Q: What surface of the target, an SRPBCC family protein from Skermania, does this nanobody cover?
Target: MVEIHVVEVTDAPVEIAFDYVANYENFPKFMYGMSALKPTTPDNTRGLGATFEGGMQLGPVHLKSTVETIEYEENKVLAVDSIKGFDVDMKFKFTPVDEHHAEVDAYVTYRLPGGIAGKALGKTIEPFVKIAVKYSTHELKKQIAEQYEQRKAG
Starting nanobody: QVQLVESGGGLVQAGDSLRLSCAASGRTSDDDADGWFRQALGKEREFVAVIIWKFDFTYYTDSVKGRFTISRDNAKNTVYLQMNSLKPEDTAVYYCARGRLRPGFNFIDSSEYDYWGQGTQVTVSS

The predicted pose of the binder on its target:
């Protein structure tokens, strides 16, 4: 089991930061190597029970998962757990800092298959997970700030 | 177009240090990925190190971790590889390469890099 925790203060109010992350169409914009998410619950793409298929390219490895939103509280928390494919969970927690800033805590947990195949997979993806974390953190902050600026102008 | 020219190679003894330089000419970009690869006689080209300047990201192959350091001087458009505690198994032709960071970029795969230098020989004697 690999656990990743990233904390970032965004240049936007909490409702803007939350709204950005809660929109599934934005994930490929900031998550390095991620393909477009495909809703598998088309009548519910936002909130508890919303389910998506997605994939991520990590160097030579392409990982696929179906994830379900298992925790959703407006402007506070959004969490997804995998229900098929690669075993991955993601949780985003949102905390107001002030009128123009919000803290985002991102938790990512993934589990490798057992045995020799799982060890090989873990070693292969590890360097690409490192670049994915740095890239995705940078882009998330940038994209949230840009959405805030667009809403102020429009 | 980008041209890359390596320098700083030579013959040294085990335990010595060398600093390789990769001078780039032409266009630069914030999303440049600058790598060092090496090829020992009779072997395939292998990844050594990469720097992705925009994110202050570096990565090294296991056999050089703690001994080699990659860096970039943007003002001089030059990438460096500081090689300390050299071993005979480090003997190879060293190549610098430049690619563009993009989604799914595989920085350890030499086919992902668009521009290559001519190479500089490093020989480490026992």
């Amino acid at each position: 089991m690999v656990e990743i925790h990233v904390v970032e203060v965004t240049d936007a109010p909490v409702e803007i930061a939350f709204d950005y992350v809660a929109n599934y169409e934005n994930f490929p914009k900031f998550m390095y190597g991620m393909s477009a998410l495909k809703p598998t619950t088309p009548d519910n793409t936002r909130g508890l029970g919303a389910t998506f298929e997605g994939g991520m390219q990590l160097g030579p490895v392409h990982l696929k998962s179906t994830v379900e939103t298992i925790e959703y509280e407006e402007n506070k928390v959004l969490a997804v757990d995998s229900i098929k494919g690669f075993d991955v969970d993601m949780k985003f927690k949102f905390t107001p800092v002030d009128e123009h800033h919000a803290e985002v805590d991102a938790y990512v947990t993934y589990r490798l298959p057992g045995g020799i195949a799982g060890k090989a997979l873990g070693k292969t993806i590890e360097p690409f997970v490192k670049i994915a974390v740095k890239y995705s953190t940078h882009e998330l902050k940038k994209q949230i700030a840009e959405q805030y600026e667009q809403r102020k102008a429009g | 177009q980008v041209q890359l020219v390596e320098s700083g190679g030579g013959l040294v003894q085990a335990g010595d240090s060398l600093r390789l330089s990769c001078a780039a000419s032409g266009r630069t970009s914030d999303d440049d990925a600058d790598g060092w690869f090496r090829q020992a006689l009779g072997k395939e080209r292998e990844f050594v190190a990469v720097i992705i300047w925009k994110f202050d990201f570096t990565y090294y192959t296991d056999s050089v971790k703690g001994r080699f350091t990659i860096s970039r001087d943007n003002a001089k458009n030059t990438v460096y590889l500081q090689m300390n505690s050299l071993k005979p198994e480090d003997t190879a032709v060293y190549y610098c390469a430049r690619g563009r960071l993009r989604p799914g970029f595989n920085f350890i795969d030499s086919s992902e890099y668009d521009y290559w230098g001519q190479g500089t020989q490093v020989t480490v004697s026992s």

A: Mainly a helical stretch from target E126 to H138, plus loops at Y32 and G59, numbering each chain sequentially. In the binder's CDR2, I52, F55 and F57 lie against the helix, while D56 and Y59 make hydrogen bonds. In CDR3, L101 and R102 reach target Y32, and N106, F107 and I108 gather around target F128. All structures and binding outcomes here are computed, with none measured experimentally. Each design makes substitutions in the incumbent, the best binder so far.

Q: Evaluate P103G+N106H: better binder, worse binder, or equivalent?

A: Equivalent, by prediction, so the incumbent stays. H106 keeps the asparagine's contacts with target G59 and F128 and adds P60. G103 makes a backbone hydrogen bond to target Y135, but binder L101 and R102 let go of target Y32. Gains and losses may cancel.

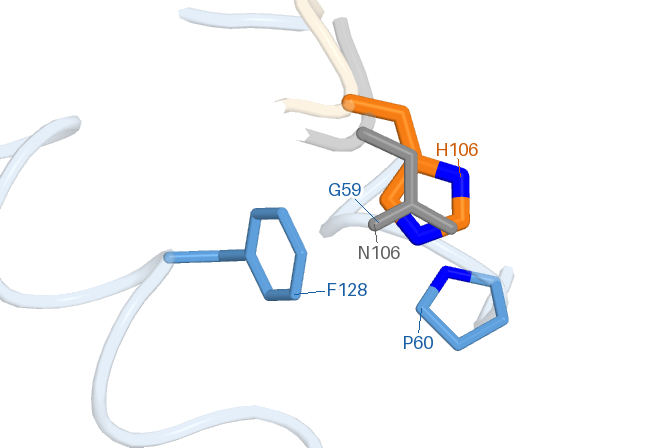
N106H beside target G59, P60 and F128, with the old side chain gray, the new one orange and target residues blue. These views use one predicted model apiece and draw its polar contacts as dashes; a bond that most other predictions lack is treated as absent in the text.

Q: If the incumbent acquires F57V+F105L, which direction would binding move?

A: Sharply downward, in the model. The smaller V57 keeps target I131 but trades K130 for K134. L105 gains a backbone hydrogen bond to target Y32, yet binder L101 and R102 lose that residue and N106 loses target F128. Removing two aromatic rings may unsettle both loops.

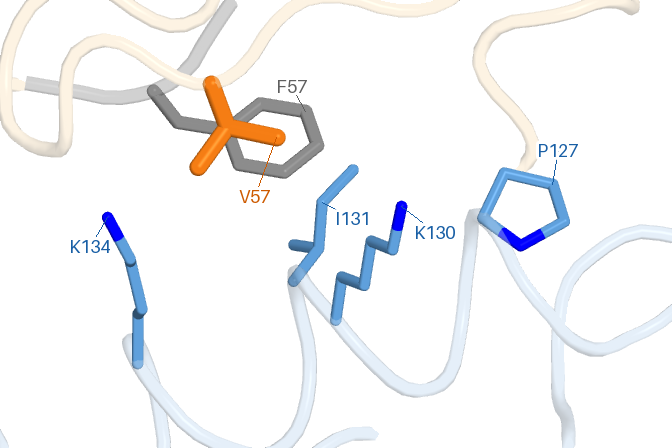
F57V with target P127, K130, I131 and K134.

Q: Would you expect F105P+I108G to loosen the binder's hold?

A: Yes, greatly, and no reliable bound structure emerges. Binder I108 rests on target F128, and glycine has no side chain to replace it. F105 only grazes the target, but proline could distort the CDR3 backbone.

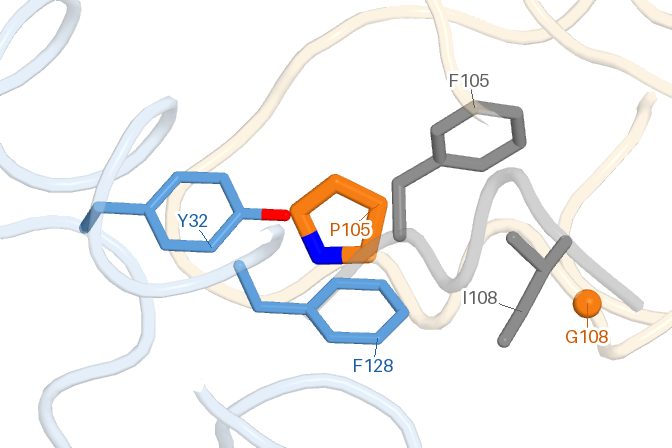
F105P and I108G with target Y32 and F128.

Q: Is binding impaired by F57Y+P103Y?

A: Yes, severely, the prediction says. Y57 keeps target K130 and I131 and adds a hydrogen bond to the P127 backbone. Y103 settles against target G33 and M34, while binder R102 loses its bond to target Y32. These contacts do not explain so large a drop.

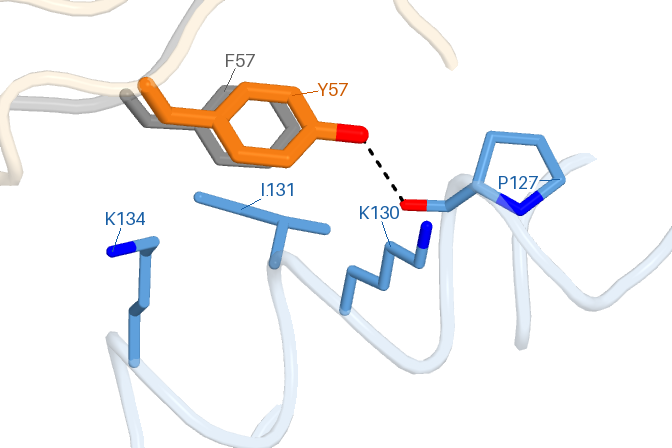
F57Y with target P127, K130, I131 and K134.

Q: Evaluate K54L+F107K: better, worse, or equivalent?

A: A far worse predicted binder, with no dependable placement on the target. K54 only brushes target H138, whereas F107 covers P127, F128 and I131. A charge on that nonpolar patch is the likelier problem.

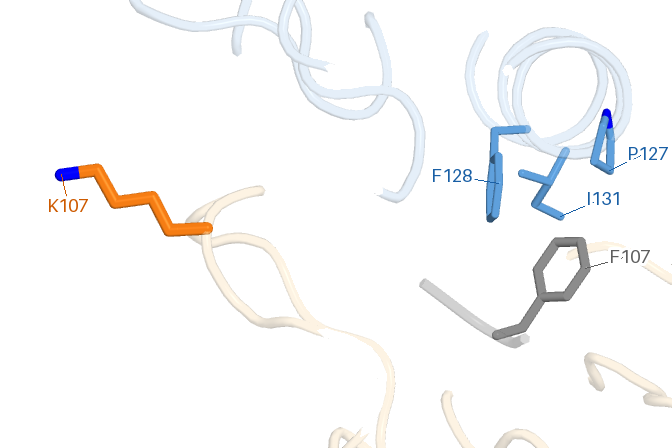
F107K overlaid on the incumbent's pose, with target P127, F128 and I131.

Q: Suppose the incumbent acquires F107R+I108V. Where does binding go?

A: Steeply downward, most likely; the model cannot settle on a complex. Both original side chains touch target F128. Arginine brings charge there and valine shortens the reach, so both may weaken the same hydrophobic contact.

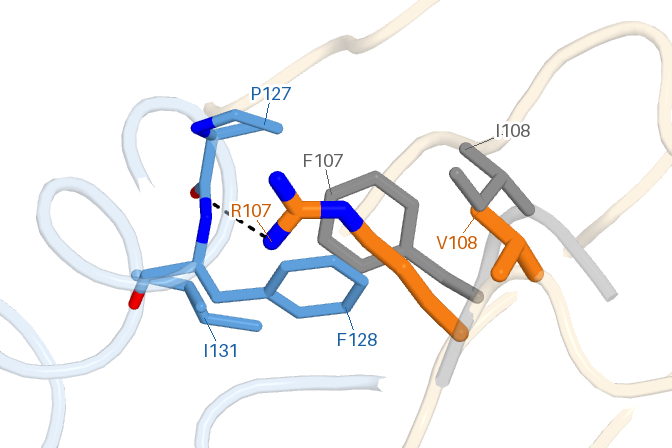
F107R and I108V with target P127, F128 and I131.

Q: Would you expect K54E+F107Y to loosen the hold?

A: Yes, considerably, and the binding position becomes uncertain. Tyrosine keeps the ring of F107 but may bury a hydroxyl against target P127, F128 and I131. The charge reversal near target H138 could also be responsible.

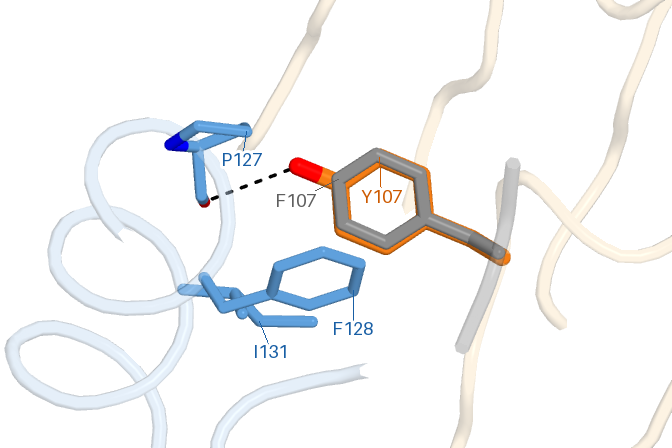
F107Y with target P127, F128 and I131.

Q: Is binding impaired by K54L+G99A?

A: Yes, it is predicted to weaken. L54 sits more firmly against target H138 than lysine does, and position 99 has no stable target contact either way. Binder P103 gains target Y135, but L101 and R102 lose target Y32, suggesting a shift in CDR3.

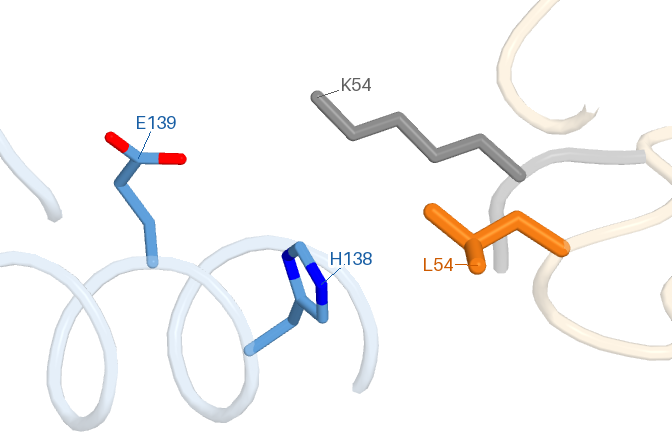
K54L with target H138 and E139.

Q: Evaluate F55Y+D56R: better, worse, or equivalent?

A: A better predicted binder, and the new incumbent. Y55 keeps target K134, Y135 and H138 and adds I131; tyrosine plausibly suits this mix of polar and nonpolar neighbors. R56 only skims target K134, giving up the backbone hydrogen bond from D56, and binder R102 loses its bond to target Y32. Neither substitution can be credited alone.

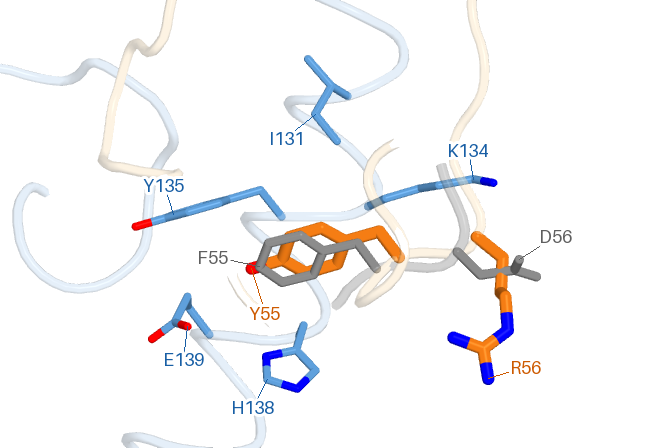
F55Y and D56R with target I131, K134, Y135, H138 and E139.

Q: If this incumbent acquires K54L+G99A, which way would binding move?

A: Downward again, by prediction. K54 lies at the fringe of target H138 and E139, while L54 only grazes H138 and A99 makes no steady contact. Losing a positive charge near the glutamate may matter, but the contacts reveal little.

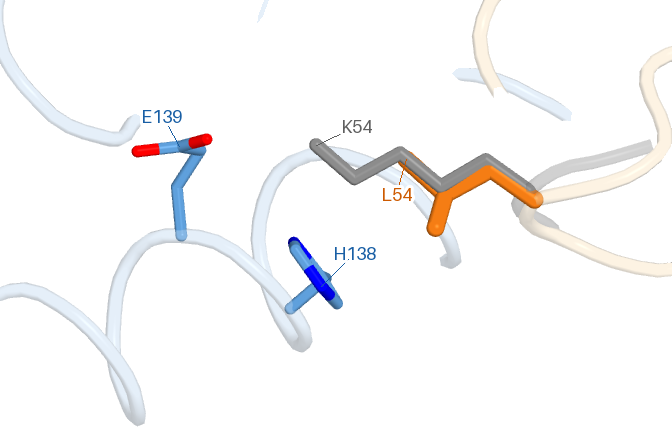
K54L in the Y55+R56 background, with target H138 and E139.

Q: Would you expect Y55S+P103G to loosen the hold?

A: Yes, drastically, leaving no trustworthy pose. Serine cannot span target I131, K134, Y135 and H138 as Y55 does. P103 makes only glancing contact, and P103G is tolerated alongside N106H, so the missing ring is the stronger suspect.

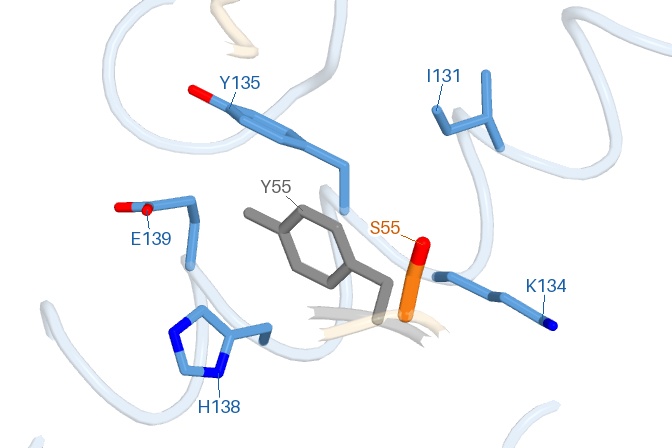
Y55S with target I131, K134, Y135, H138 and E139.

Q: Is binding impaired by Y59K+N106V?

A: Yes, heavily in the model, which finds no convincing arrangement. Binder Y59 lies on target P127, and N106 on target G59 and F128. Lysine removes a flat packing surface, and branched valine may fit poorly in CDR3.

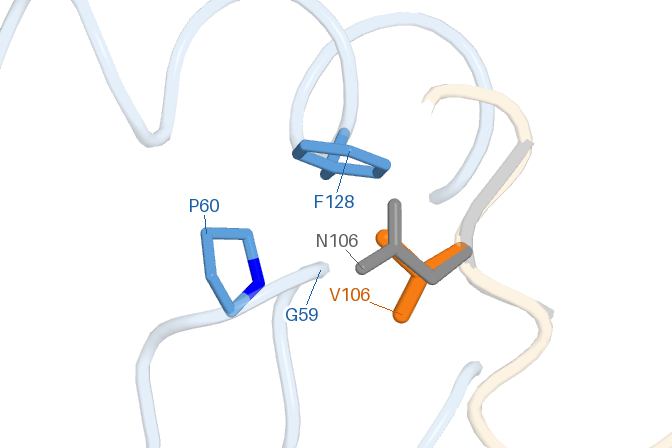
N106V overlaid on the incumbent's pose, with target G59, P60 and F128.

Q: Evaluate P103L+F107L: better, worse, or equivalent?

A: Far worse, as predicted, with the pose unresolved. Leucine keeps position 107 hydrophobic but may not cover target P127, F128 and I131 as a ring does. Replacing P103, at the edge of target G33 and Y135, also removes a backbone restraint.

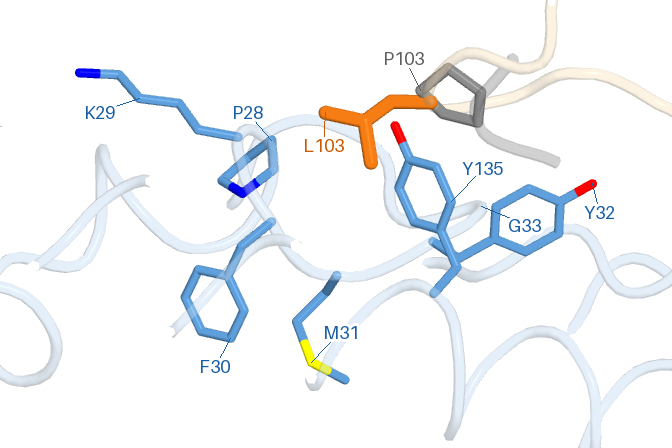
P103L with target P28 through G33 and Y135.

Q: Suppose the incumbent acquires L101F+I108L. Where does binding go?

A: Upward, most likely, and this design becomes the incumbent. L101 rests on target Y135 alone, whereas F101 bridges Y32, I131 and Y135. L108 preserves the contact with target F128, and binder Y59 regains a hydrogen bond to target E126, though F57 loses target K134. The broader aromatic packing is a plausible cause, although the pair is never separated.

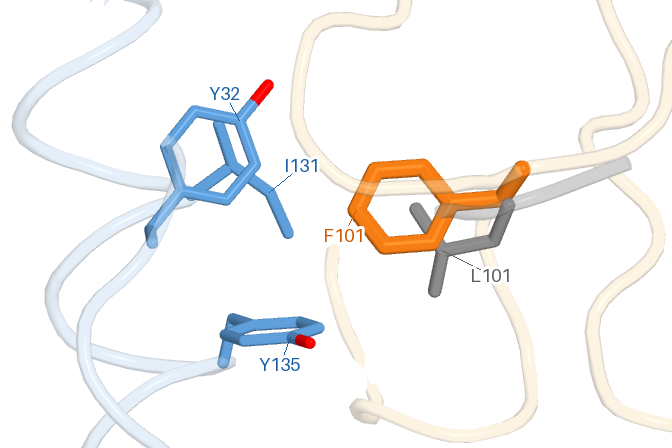
L101F with target Y32, I131 and Y135.

Q: Would you expect F57I+F107V to loosen the hold?

A: Yes, by a wide margin. I57 trades target K130 for K134, and V107 touches I131 instead of P127 and F128. Binder Y55 also loses target K134, and Y59 its bond to target E126. Small branched side chains appear to be poor stand-ins for these rings.

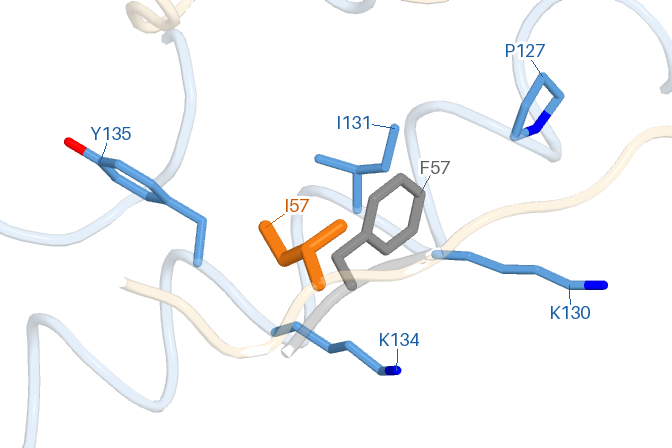
F57I with target P127, K130, I131, K134 and Y135.

Q: Is binding impaired by W53D+G99A?

A: Not at all; predicted binding is enhanced, and both substitutions enter the incumbent. Neither position contacts the target steadily, before or after. Yet binder G104 gains backbone hydrogen bonds to target Y32 and G59, and N106 reaches target P60, suggesting an indirect effect on loop shape. Since G99A also appears in weaker designs with K54L, its own contribution is unclear.

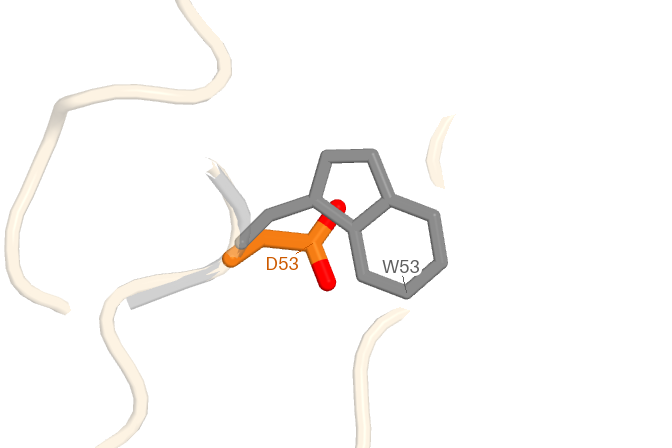
W53D, with no target residue near enough to be drawn.

Q: Evaluate Y55N+F107I: better, worse, or equivalent?

A: Far worse by prediction, without a credible bound structure, so the incumbent stays. In it, Y55 lies on target I131, Y135 and H138 and hydrogen-bonds to E139, while F107 covers target P127 and F128. Asparagine and isoleucine probably cannot fill those two spaces.

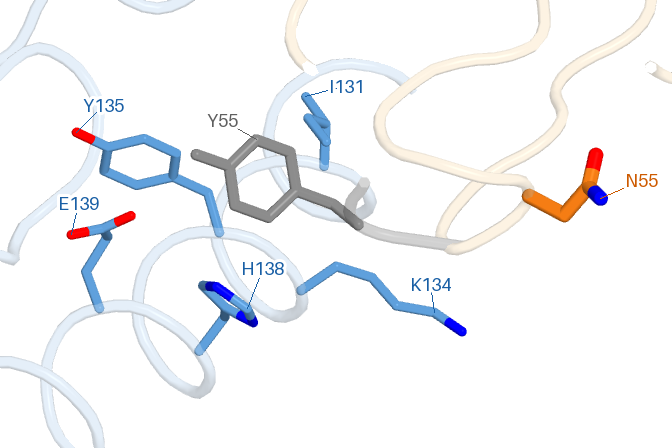
Y55N overlaid on the incumbent's pose, with target I131, K134, Y135, H138 and E139.

Q: Which design is best overall?

A: The one carrying W53D+F55Y+D56R+G99A+L101F+I108L. It is predicted to bind far better than the starting nanobody, with a confidently modelled interface.
Final nanobody: QVQLVESGGGLVQAGDSLRLSCAASGRTSDDDADGWFRQALGKEREFVAVIIDKYRFTYYTDSVKGRFTISRDNAKNTVYLQMNSLKPEDTAVYYCARARFRPGFNFLDSSEYDYWGQGTQVTVSS

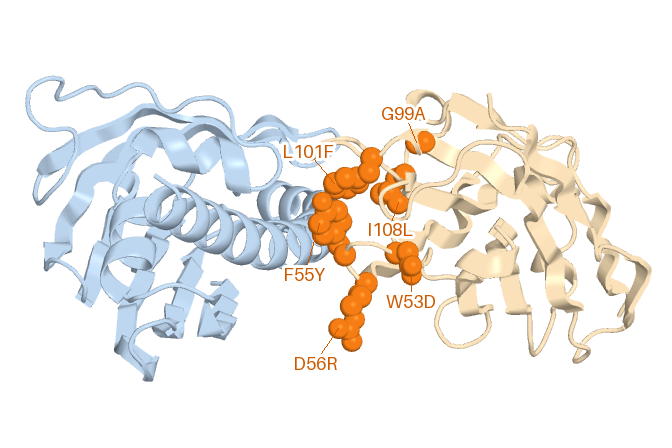
The final complex, with the target pale blue, the binder pale orange and side chains that differ from the start as orange spheres.

Q: What does this target want from a binder?

A: The predictions favor aromatic cover along its helix. That means tyrosine at binder 55, against target I131, Y135 and H138 and bonded to E139; phenylalanine at 57, on target K130 and I131; and tyrosine at 59, on target P127 and bonded to E126. Binder I52 adds aliphatic packing on target I131.

In CDR3 they favor phenylalanine at 101, among target Y32, I131 and Y135, phenylalanine at 107, over target P127 and F128, and leucine at 108, beside F128. The loop should let the G104 backbone reach target Y32 and G59, with N106 against target G59, P60 and F128. Positions away from the target, such as binder 53 and 99, may help shape that fit.

They argue against shrinking the rings at 55 or 57, trimming 108, and above all replacing F107, since every design that does so fares far worse. Binder K54 sits near the like charge of target K142, yet no design replacing it improves. Because all substitutions come in pairs, these preferences for individual positions remain inferences.